# An antibody Fv against the helical face of a HigA-family antidote protein

The surface covered by this antibody Fv is largely helical, with acidic side chains set among hydrophobic ones and loops at its margins. It belongs to a bacterial addiction module antidote protein of the HigA family. All structures and all shifts in binding described here come from computation, not experiment.

Target sequence: MTMRMLNPPHPGDFIRTEIIDAHGLTVTAAAQTLGVSRPALSSLLNGKASLSGDMALRLEKAFGVDMETLMRMQSSYDIAQARQRERTIRVRRYQPAPVRA

Starting Fv: VH: EVQLLESGGGLVQPGGSLRLSCAASGFIIGTYAMSWVRQAPGKGLEWVSSIEALGGSTYYADSVKGRFTISRDNSKNTLYLQMNSLRAEDTAVYYCARLLGGGFGSESGQAVWGQGTTVTVSS VL: QAVLTQPASLSASPGASASLTCTLRSGFNVGNSIIYWYQQKPGSPPQYLLRYASDSDKQQGSGVPSRFSGSKDASANAGILLISGLQSEDEADYYCMIMNNGRAVFGGGTKLTVL

The predicted pose of the binder on its target:
Amino acid sequence: MTMRMLNPPHPGDFIRTEIIDAHGLTVTAAAQTLGVSRPALSSLLNGKASLSGDMALRLEKAFGVDMETLMRMQSSYDIAQARQRERTIRVRRYQPAPVRA
Amino acid sequence: EVQLLESGGGLVQPGGSLRLSCAASGFIIGTYAMSWVRQAPGKGLEWVSSIEALGGSTYYADSVKGRFTISRDNSKNTLYLQMNSLRAEDTAVYYCARLLGGGFGSESGQAVWGQGTTVTVSS
Amino acid sequence: QAVLTQPASLSASPGASASLTCTLRSGFNVGNSIIYWYQQKPGSPPQYLLRYASDSDKQQGSGVPSRFSGSKDASANAGILLISGLQSEDEADYYCMIMNNGRAVFGGGTKLTVL
């Protein structure tokens, strides 16, 4: 059973720290390695863009990190963010109309 | 709050073995690169070993390669260092650390060090 | 030859500034490196201060005063930790670190004395 993260980082924060920095790469060098523009990578790393499937695949090919795990990290982050807005999103449970006897 | 707590240090004879543990709280240990760093009495910091995030590769200092093994158990949120064939020069305080700072303003993304556990290798 | 070289000691007066250097060995280029800084007070574990790659790629540790800052001196091939407005509590050992292919490399540390 996989433990749920209590406060998961944005995928970009994780990628910057645990993949790029851990290999000693600057953002410029990492963008070159991944075959993307520096602005595209920077947007992800700064939390301004979500992790796409294409980017996750590039990270897997370049660094060996499982793309499914990276995409689940994006989902976990999105779920946590949505839960913080739970009280302001007001939707009732759907209830079918009762059948009159 | 993010915390690391080491245990398992002690006095051991040369050639002996010890297993150090590091219990993590406030974050999921398997999602971060984790390291062991040691400090001999009166000396500076010496990196010992690291394990990559998400089940990635392990790395060792030349001085410990073949004798020490880093691992983690995600179900217990715990990092380990198995130390075999211990030598006098392995005497040090051993720190468990998440060395890399990260995250925009998040304390859960900050670098953190444990309090250390002392290993003494002496006959 | 050590990968990272730090002076063994440095002294400065309260209220002054201290500039702590971390010089990379030939074969490493500070321009391509991310420099991490840690503070260690006697009897305590190290604590993260900051990381610096460039002015657009840096991070201050949580709770670390803004009087601590990082920079680089390209001509000296060195990372720099600047501590302005020195206080007695800044008396500590300071270590720099870089990552090299998954391995952490520490400098020998500088003992800063505030007198």

Residues are numbered sequentially along each chain, without an antibody numbering scheme. In the starting model, target D21 forms a hydrogen bond with light-chain Y36 and a salt bridge with light-chain R51. Target A22 meets heavy-chain L100 and light-chain M99, target E18 bonds to the backbone of heavy-chain A33, and target F14 lies against heavy-chain A53 and L54. Each step modifies the current lead, the best design so far, and is compared with it.

## Around target D21 and F14

Step 1 combines heavy-chain L100H with light-chain Y36V, and computed binding goes down. In the current lead, the leucine rests against target T17, D21 and A22, while the tyrosine hydrogen-bonds to D21. The variant cannot be placed reliably on the target, so its contacts are unknown. Histidine is more polar than leucine and valine has no hydroxyl, so either change could be responsible. Neither is kept.

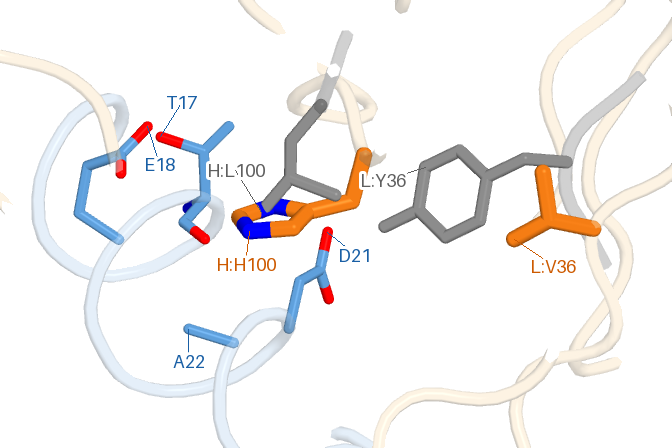
Heavy-chain L100H and light-chain Y36V near target T17, E18, D21 and A22, with old side chains in gray, new ones in orange and target residues in blue. In every panel, a dashed line is a polar contact in that particular model; the description keeps to bonds found in a majority of the models.

Step 2 pairs heavy-chain S108N with light-chain Y36V, and the variant underperforms in silico. The serine has no stable contact with the target, and the new complex is again poorly defined. The recurrence of Y36V suggests that a short side chain serves target D21 badly, although the change is never tested alone. The current lead stands.

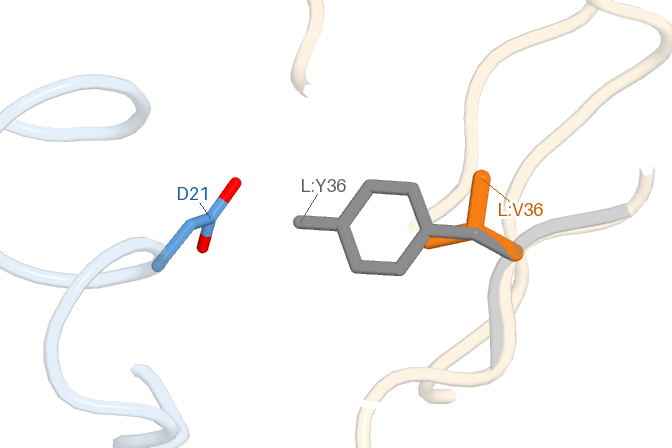
Light-chain Y36V beside target D21, with the variant superimposed on the earlier design's pose.

In step 3, heavy-chain A53L and S108N are expected to reduce affinity sharply, and both are dropped. The alanine, in CDR-H2, sits directly against target F14, whereas the serine lacks a lasting partner. No dependable binding geometry emerges. Leucine may be too large for a space that suits a methyl group, but a cost from S108N cannot be excluded.

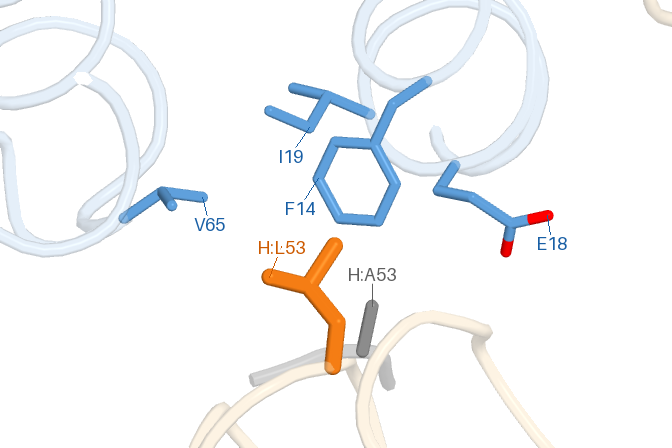
Heavy-chain A53L among target F14, E18, I19 and V65.

## CDR-H3 and CDR-H1 beside target T17 and E18

Step 4 introduces heavy-chain G101L, which leaves computed binding about level. Glycine and leucine both only graze target T17. The added hydrophobic bulk apparently finds no surface to cover, and the current lead keeps its glycine.

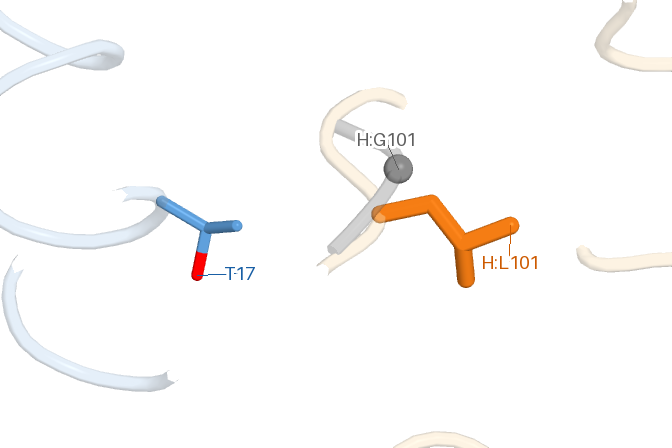
Heavy-chain G101L next to target T17.

For step 5, heavy-chain Y32F with F104L, the predicted effect is neutral. Phenylalanine at position 32 leans on target E18 as tyrosine does, suggesting that the hydroxyl matters little. At position 104, a faint contact with target D13 gives way to leucine packing against target P9. Neither change is carried forward.

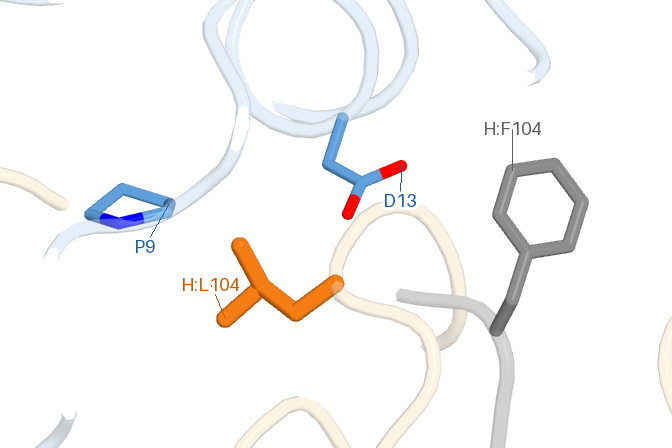
Heavy-chain F104L near target P9 and D13, with the old binder superimposed on the new pose.

Step 6 makes heavy-chain Y32S alone, and computed binding goes up. The tyrosine ring lies against target E18, whereas serine scarcely reaches it, so added contact at this position does not explain the gain. One possibility is that a smaller neighbor leaves the glutamate more room for water or for its bond to the heavy-chain backbone. This variant becomes the current lead.

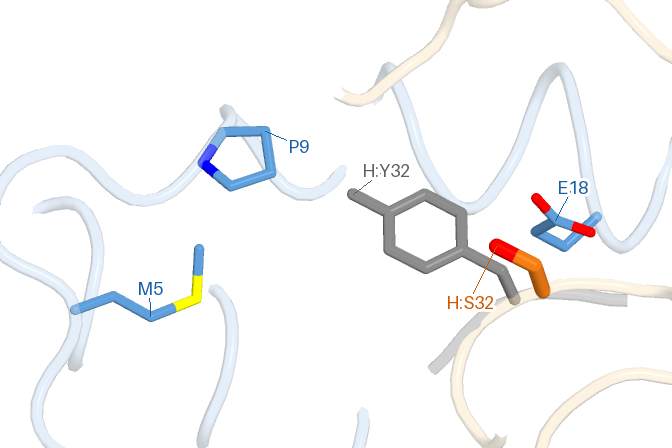
Heavy-chain Y32S with target M5, P9 and E18.

## CDR-L3 and the heavy-chain loops along target D13 to A22

With light-chain M99D in step 7, the predicted effect is strongly negative. Methionine supplies a nonpolar contact for target A22, and with aspartate the Fv has no well-defined placement. A short, charged side chain is a poor partner for an alanine methyl group, and it may also be repelled by nearby target D21. Methionine is retained.

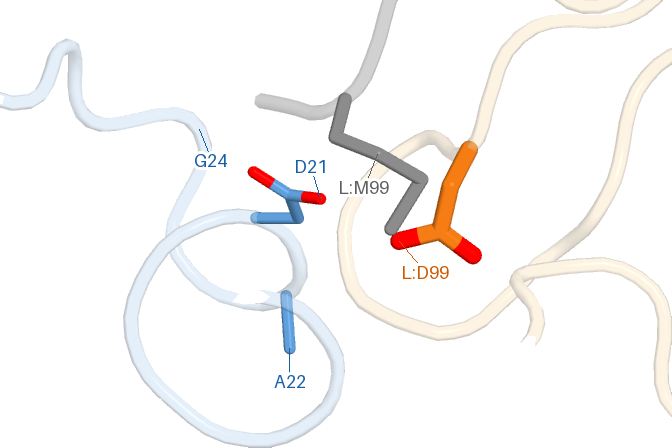
Light-chain M99D facing target D21, A22 and G24.

Step 8, heavy-chain S32T, performs on a par with the current lead in silico. Threonine forms a hydrogen bond to target E18, which serine only brushes. Meanwhile, heavy-chain F104 shifts from target D13 to P9. A new hydrogen bond may be worth little when both partners must give up water to form it, and serine stays.

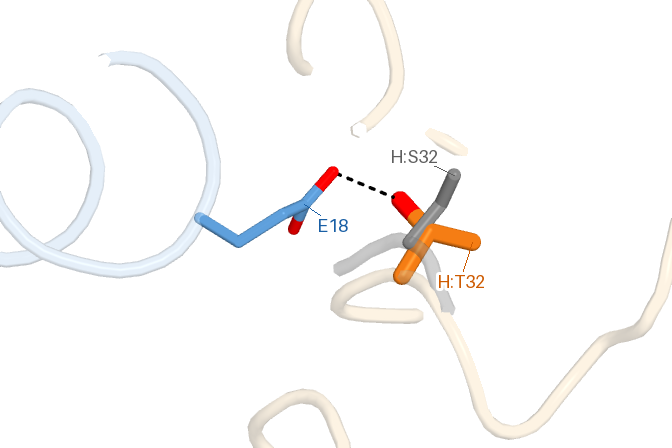
Heavy-chain S32T beside target E18.

Step 9 brings heavy-chain G103D and F104I, with little expected effect on affinity. The glycine's backbone hydrogen bond to target T17 disappears, and the aspartate sits near the like charge of target D13. Isoleucine also loses the phenylalanine's contact with D13. These contacts look unfavorable and do not explain the neutral result. The pair is not adopted.

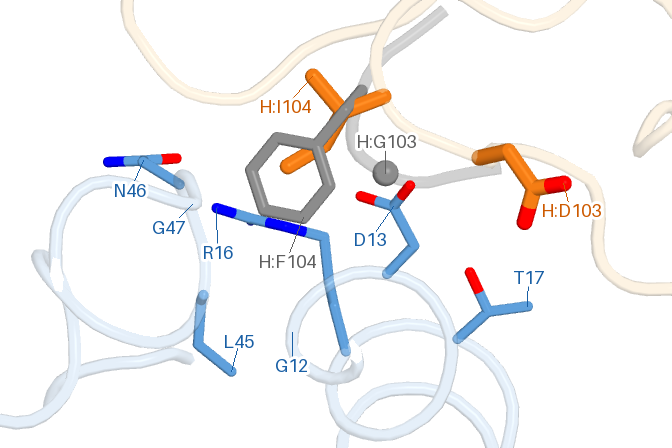
Heavy-chain G103D and F104I near target D13, R16, T17, N46 and G47.

In step 10, heavy-chain A53R and light-chain Y36N send computed binding steeply down. In the current lead, the alanine nestles against target F14 and E18, and the tyrosine bonds to target D21. The variant's orientation is too uncertain to assign contacts. Arginine could in principle pair with E18 but may not fit, while asparagine may fall short of D21. The two effects cannot be separated, and both changes are discarded.

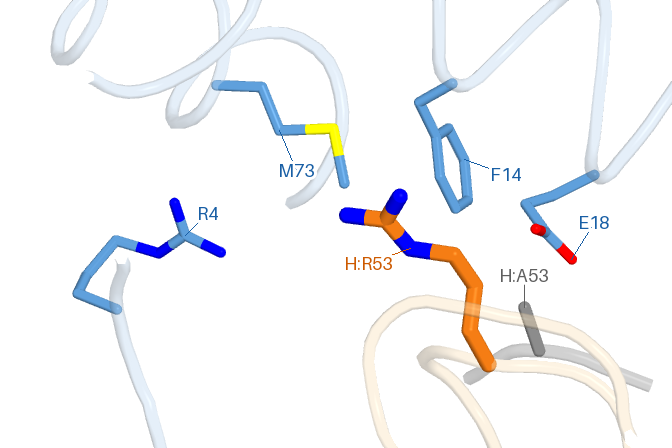
Heavy-chain A53R among target R4, F14, E18 and M73.

Step 11 tests light-chain G102L, which is expected to enhance affinity. Glycine makes a backbone-to-backbone hydrogen bond with target A22. Leucine preserves it and adds side-chain contact with the same alanine, while neighboring light-chain N101 gains its own backbone bond to A22. The benefit plausibly comes from covering a nonpolar spot without disturbing the backbone pairing. The leucine joins the current lead.

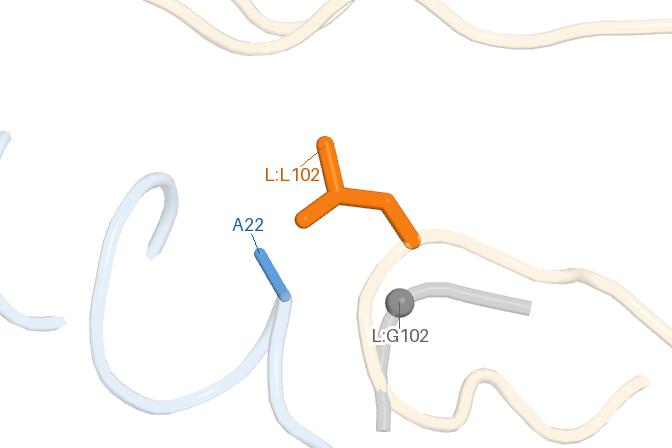
Light-chain G102L at target A22.

## The CDR-H3 tip, CDR-H1 and the light-chain face

Step 12 combines heavy-chain S32D and G103F, and the variant underperforms by a wide margin in silico. Aspartate places a negative charge close to target E18, where serine makes only glancing contact. Position 103, previously skimming target D13 and T17, now sets a ring against target P9 and F14. Light-chain L102 reaches target H23, but light-chain N101 loses its bond to target A22. Repulsion between the carboxylates is a likely cause of the decline, and the current lead is unchanged.

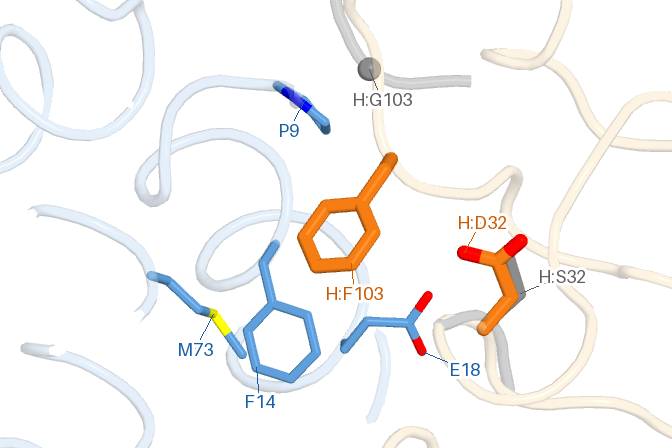
Heavy-chain S32D and G103F near target P9, F14, E18 and M73, with the old binder superimposed on the new pose.

Step 13 combines heavy-chain G26N and G103F, and the predicted effect is positive. Position 26 has no persistent target contact before or after. The phenylalanine here lies against target R16, and its backbone hydrogen-bonds to target D13. Heavy-chain F104 gains contact with target H10 and G47, as does light-chain L102 with target H23. In exchange, heavy-chain L100 leaves target T17 and light-chain N101 loses its bond to target A22.

An aromatic ring suits arginine's long side chain and flat, charged end, so G103F is the more plausible contributor, though it is not isolated. Its presence in this variant also points to S32D as the liability in step 12. Both G26N and G103F enter the current lead.

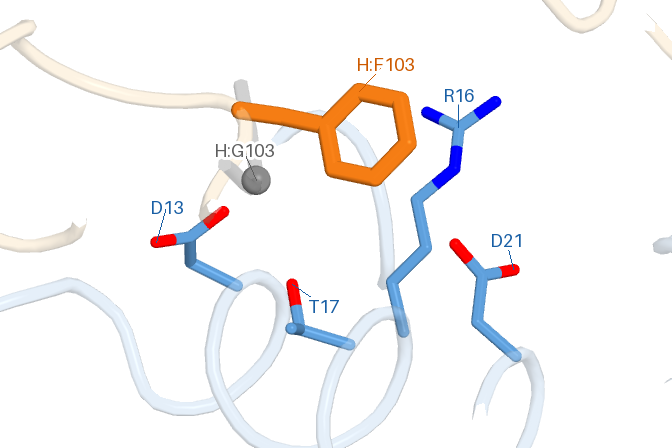
Heavy-chain G103F with target D13, R16, T17 and D21.

Step 14 makes light-chain Y36W and L102F, and the pair outperforms the current lead in silico. Tryptophan presses against target D21 in place of the tyrosine's hydrogen bond. Phenylalanine keeps the leucine's backbone bond to target A22 and its contact with A22 and H23. Elsewhere, light-chain D57 meets target V27, and heavy-chain R98 loses a salt bridge to target E18. Broader aromatic surfaces may cover this part of the helix more fully, although neither change can be credited alone. Both are carried forward.

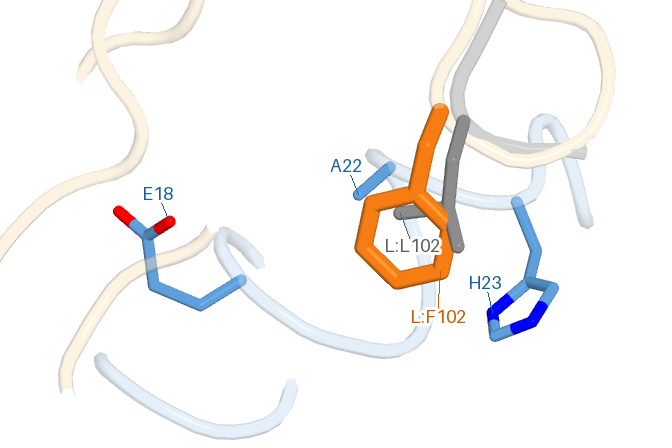
Light-chain L102F near target E18, A22 and H23.

Under heavy-chain S32L and light-chain R51H, in step 15, computed binding goes down. Leucine, like serine, hardly engages target E18. The framework arginine lies against target D21 and forms a salt bridge with it, despite the nearby positive charge of target R16. Histidine makes only marginal contact with either. Heavy-chain F103 also loses its backbone bond to target D13, while heavy-chain R98 regains its bridge to E18. Losing the D21 bridge probably costs more than the relief from R16 returns, though S32L may contribute. Neither change is kept.

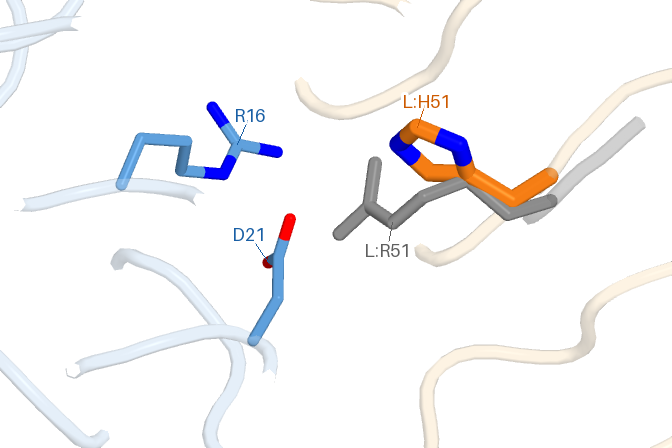
Light-chain R51H beside target R16 and D21.

## The CDR-H1 rim near the target's N-terminus

Step 16, heavy-chain I28T, leaves predicted affinity essentially unchanged. Isoleucine lightly touches target R4, and threonine has no consistent partner. There appears to be little interaction to lose at this edge, and the current lead keeps isoleucine.

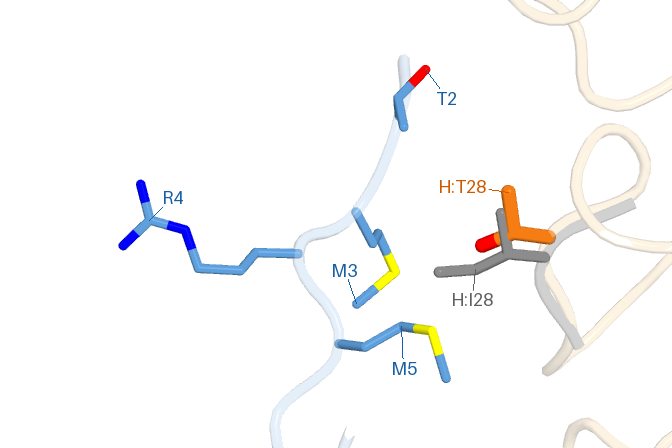
Heavy-chain I28T near target T2, M3, R4 and M5.

In step 17, heavy-chain G30S roughly matches the current lead in silico. Neither glycine nor serine holds a contact with the target, so the added hydroxyl presumably faces solvent. The change is not adopted.

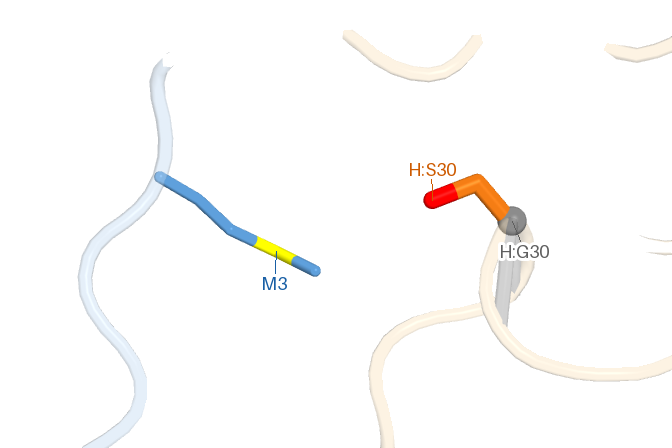
Heavy-chain G30S near target M3.

## The interface as a whole

The best design overall is the one from step 14, whose computed binding is far better than that of the starting Fv. It carries heavy-chain G26N, Y32S and G103F, together with light-chain Y36W and G102F, the last reached by way of leucine.

Final Fv: VH: EVQLLESGGGLVQPGGSLRLSCAASNFIIGTSAMSWVRQAPGKGLEWVSSIEALGGSTYYADSVKGRFTISRDNSKNTLYLQMNSLRAEDTAVYYCARLLGGFFGSESGQAVWGQGTTVTVSS VL: QAVLTQPASLSASPGASASLTCTLRSGFNVGNSIIWWYQQKPGSPPQYLLRYASDSDKQQGSGVPSRFSGSKDASANAGILLISGLQSEDEADYYCMIMNNFRAVFGGGTKLTVL

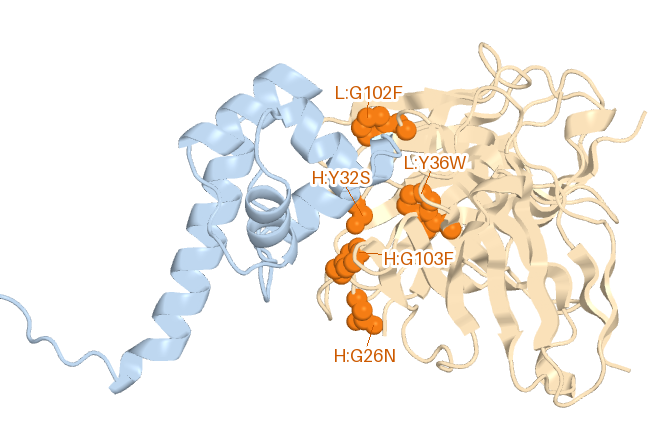
The whole final complex, with the target in pale blue, the binder in pale orange and side chains that differ from the start as orange spheres.

The final interface is modelled with confidence and centers on target D21 and A22. Around D21, the predictions favor a positive charge at light-chain 51, nonpolar side chains at light-chain 34 and heavy-chain 100, and a large aromatic residue at light-chain 36, where the tyrosine hydrogen bond appears dispensable. At target A22 and H23, they favor methionine at light-chain 99 and a bulky hydrophobic residue at light-chain 102, supported by backbone hydrogen bonds from CDR-L3. Farther out, light-chain D57 forms a salt bridge with target R16 and light-chain S56 bonds to target R38, though neither position is varied.

On the heavy-chain side, the predictions favor small residues facing target F14 and E18: alanine at 53, and serine or threonine at 32. Phenylalanine at heavy-chain 103 suits the model when it lies along target R16, leaving heavy-chain F104 against target D13, N46 and G47. The changes tried at heavy-chain 28, 30, 101 and 104 make little computed difference.

The predictions disfavor aspartate at light-chain 99 and, on the evidence of paired changes, aspartate at heavy-chain 32, bulk at heavy-chain 53, short side chains at light-chain 36 and loss of the arginine at light-chain 51. Overall, they favor a binder that covers this helix with nonpolar and aromatic side chains, offers target D21 a positive partner, and keeps negative charge away from target E18 and D21.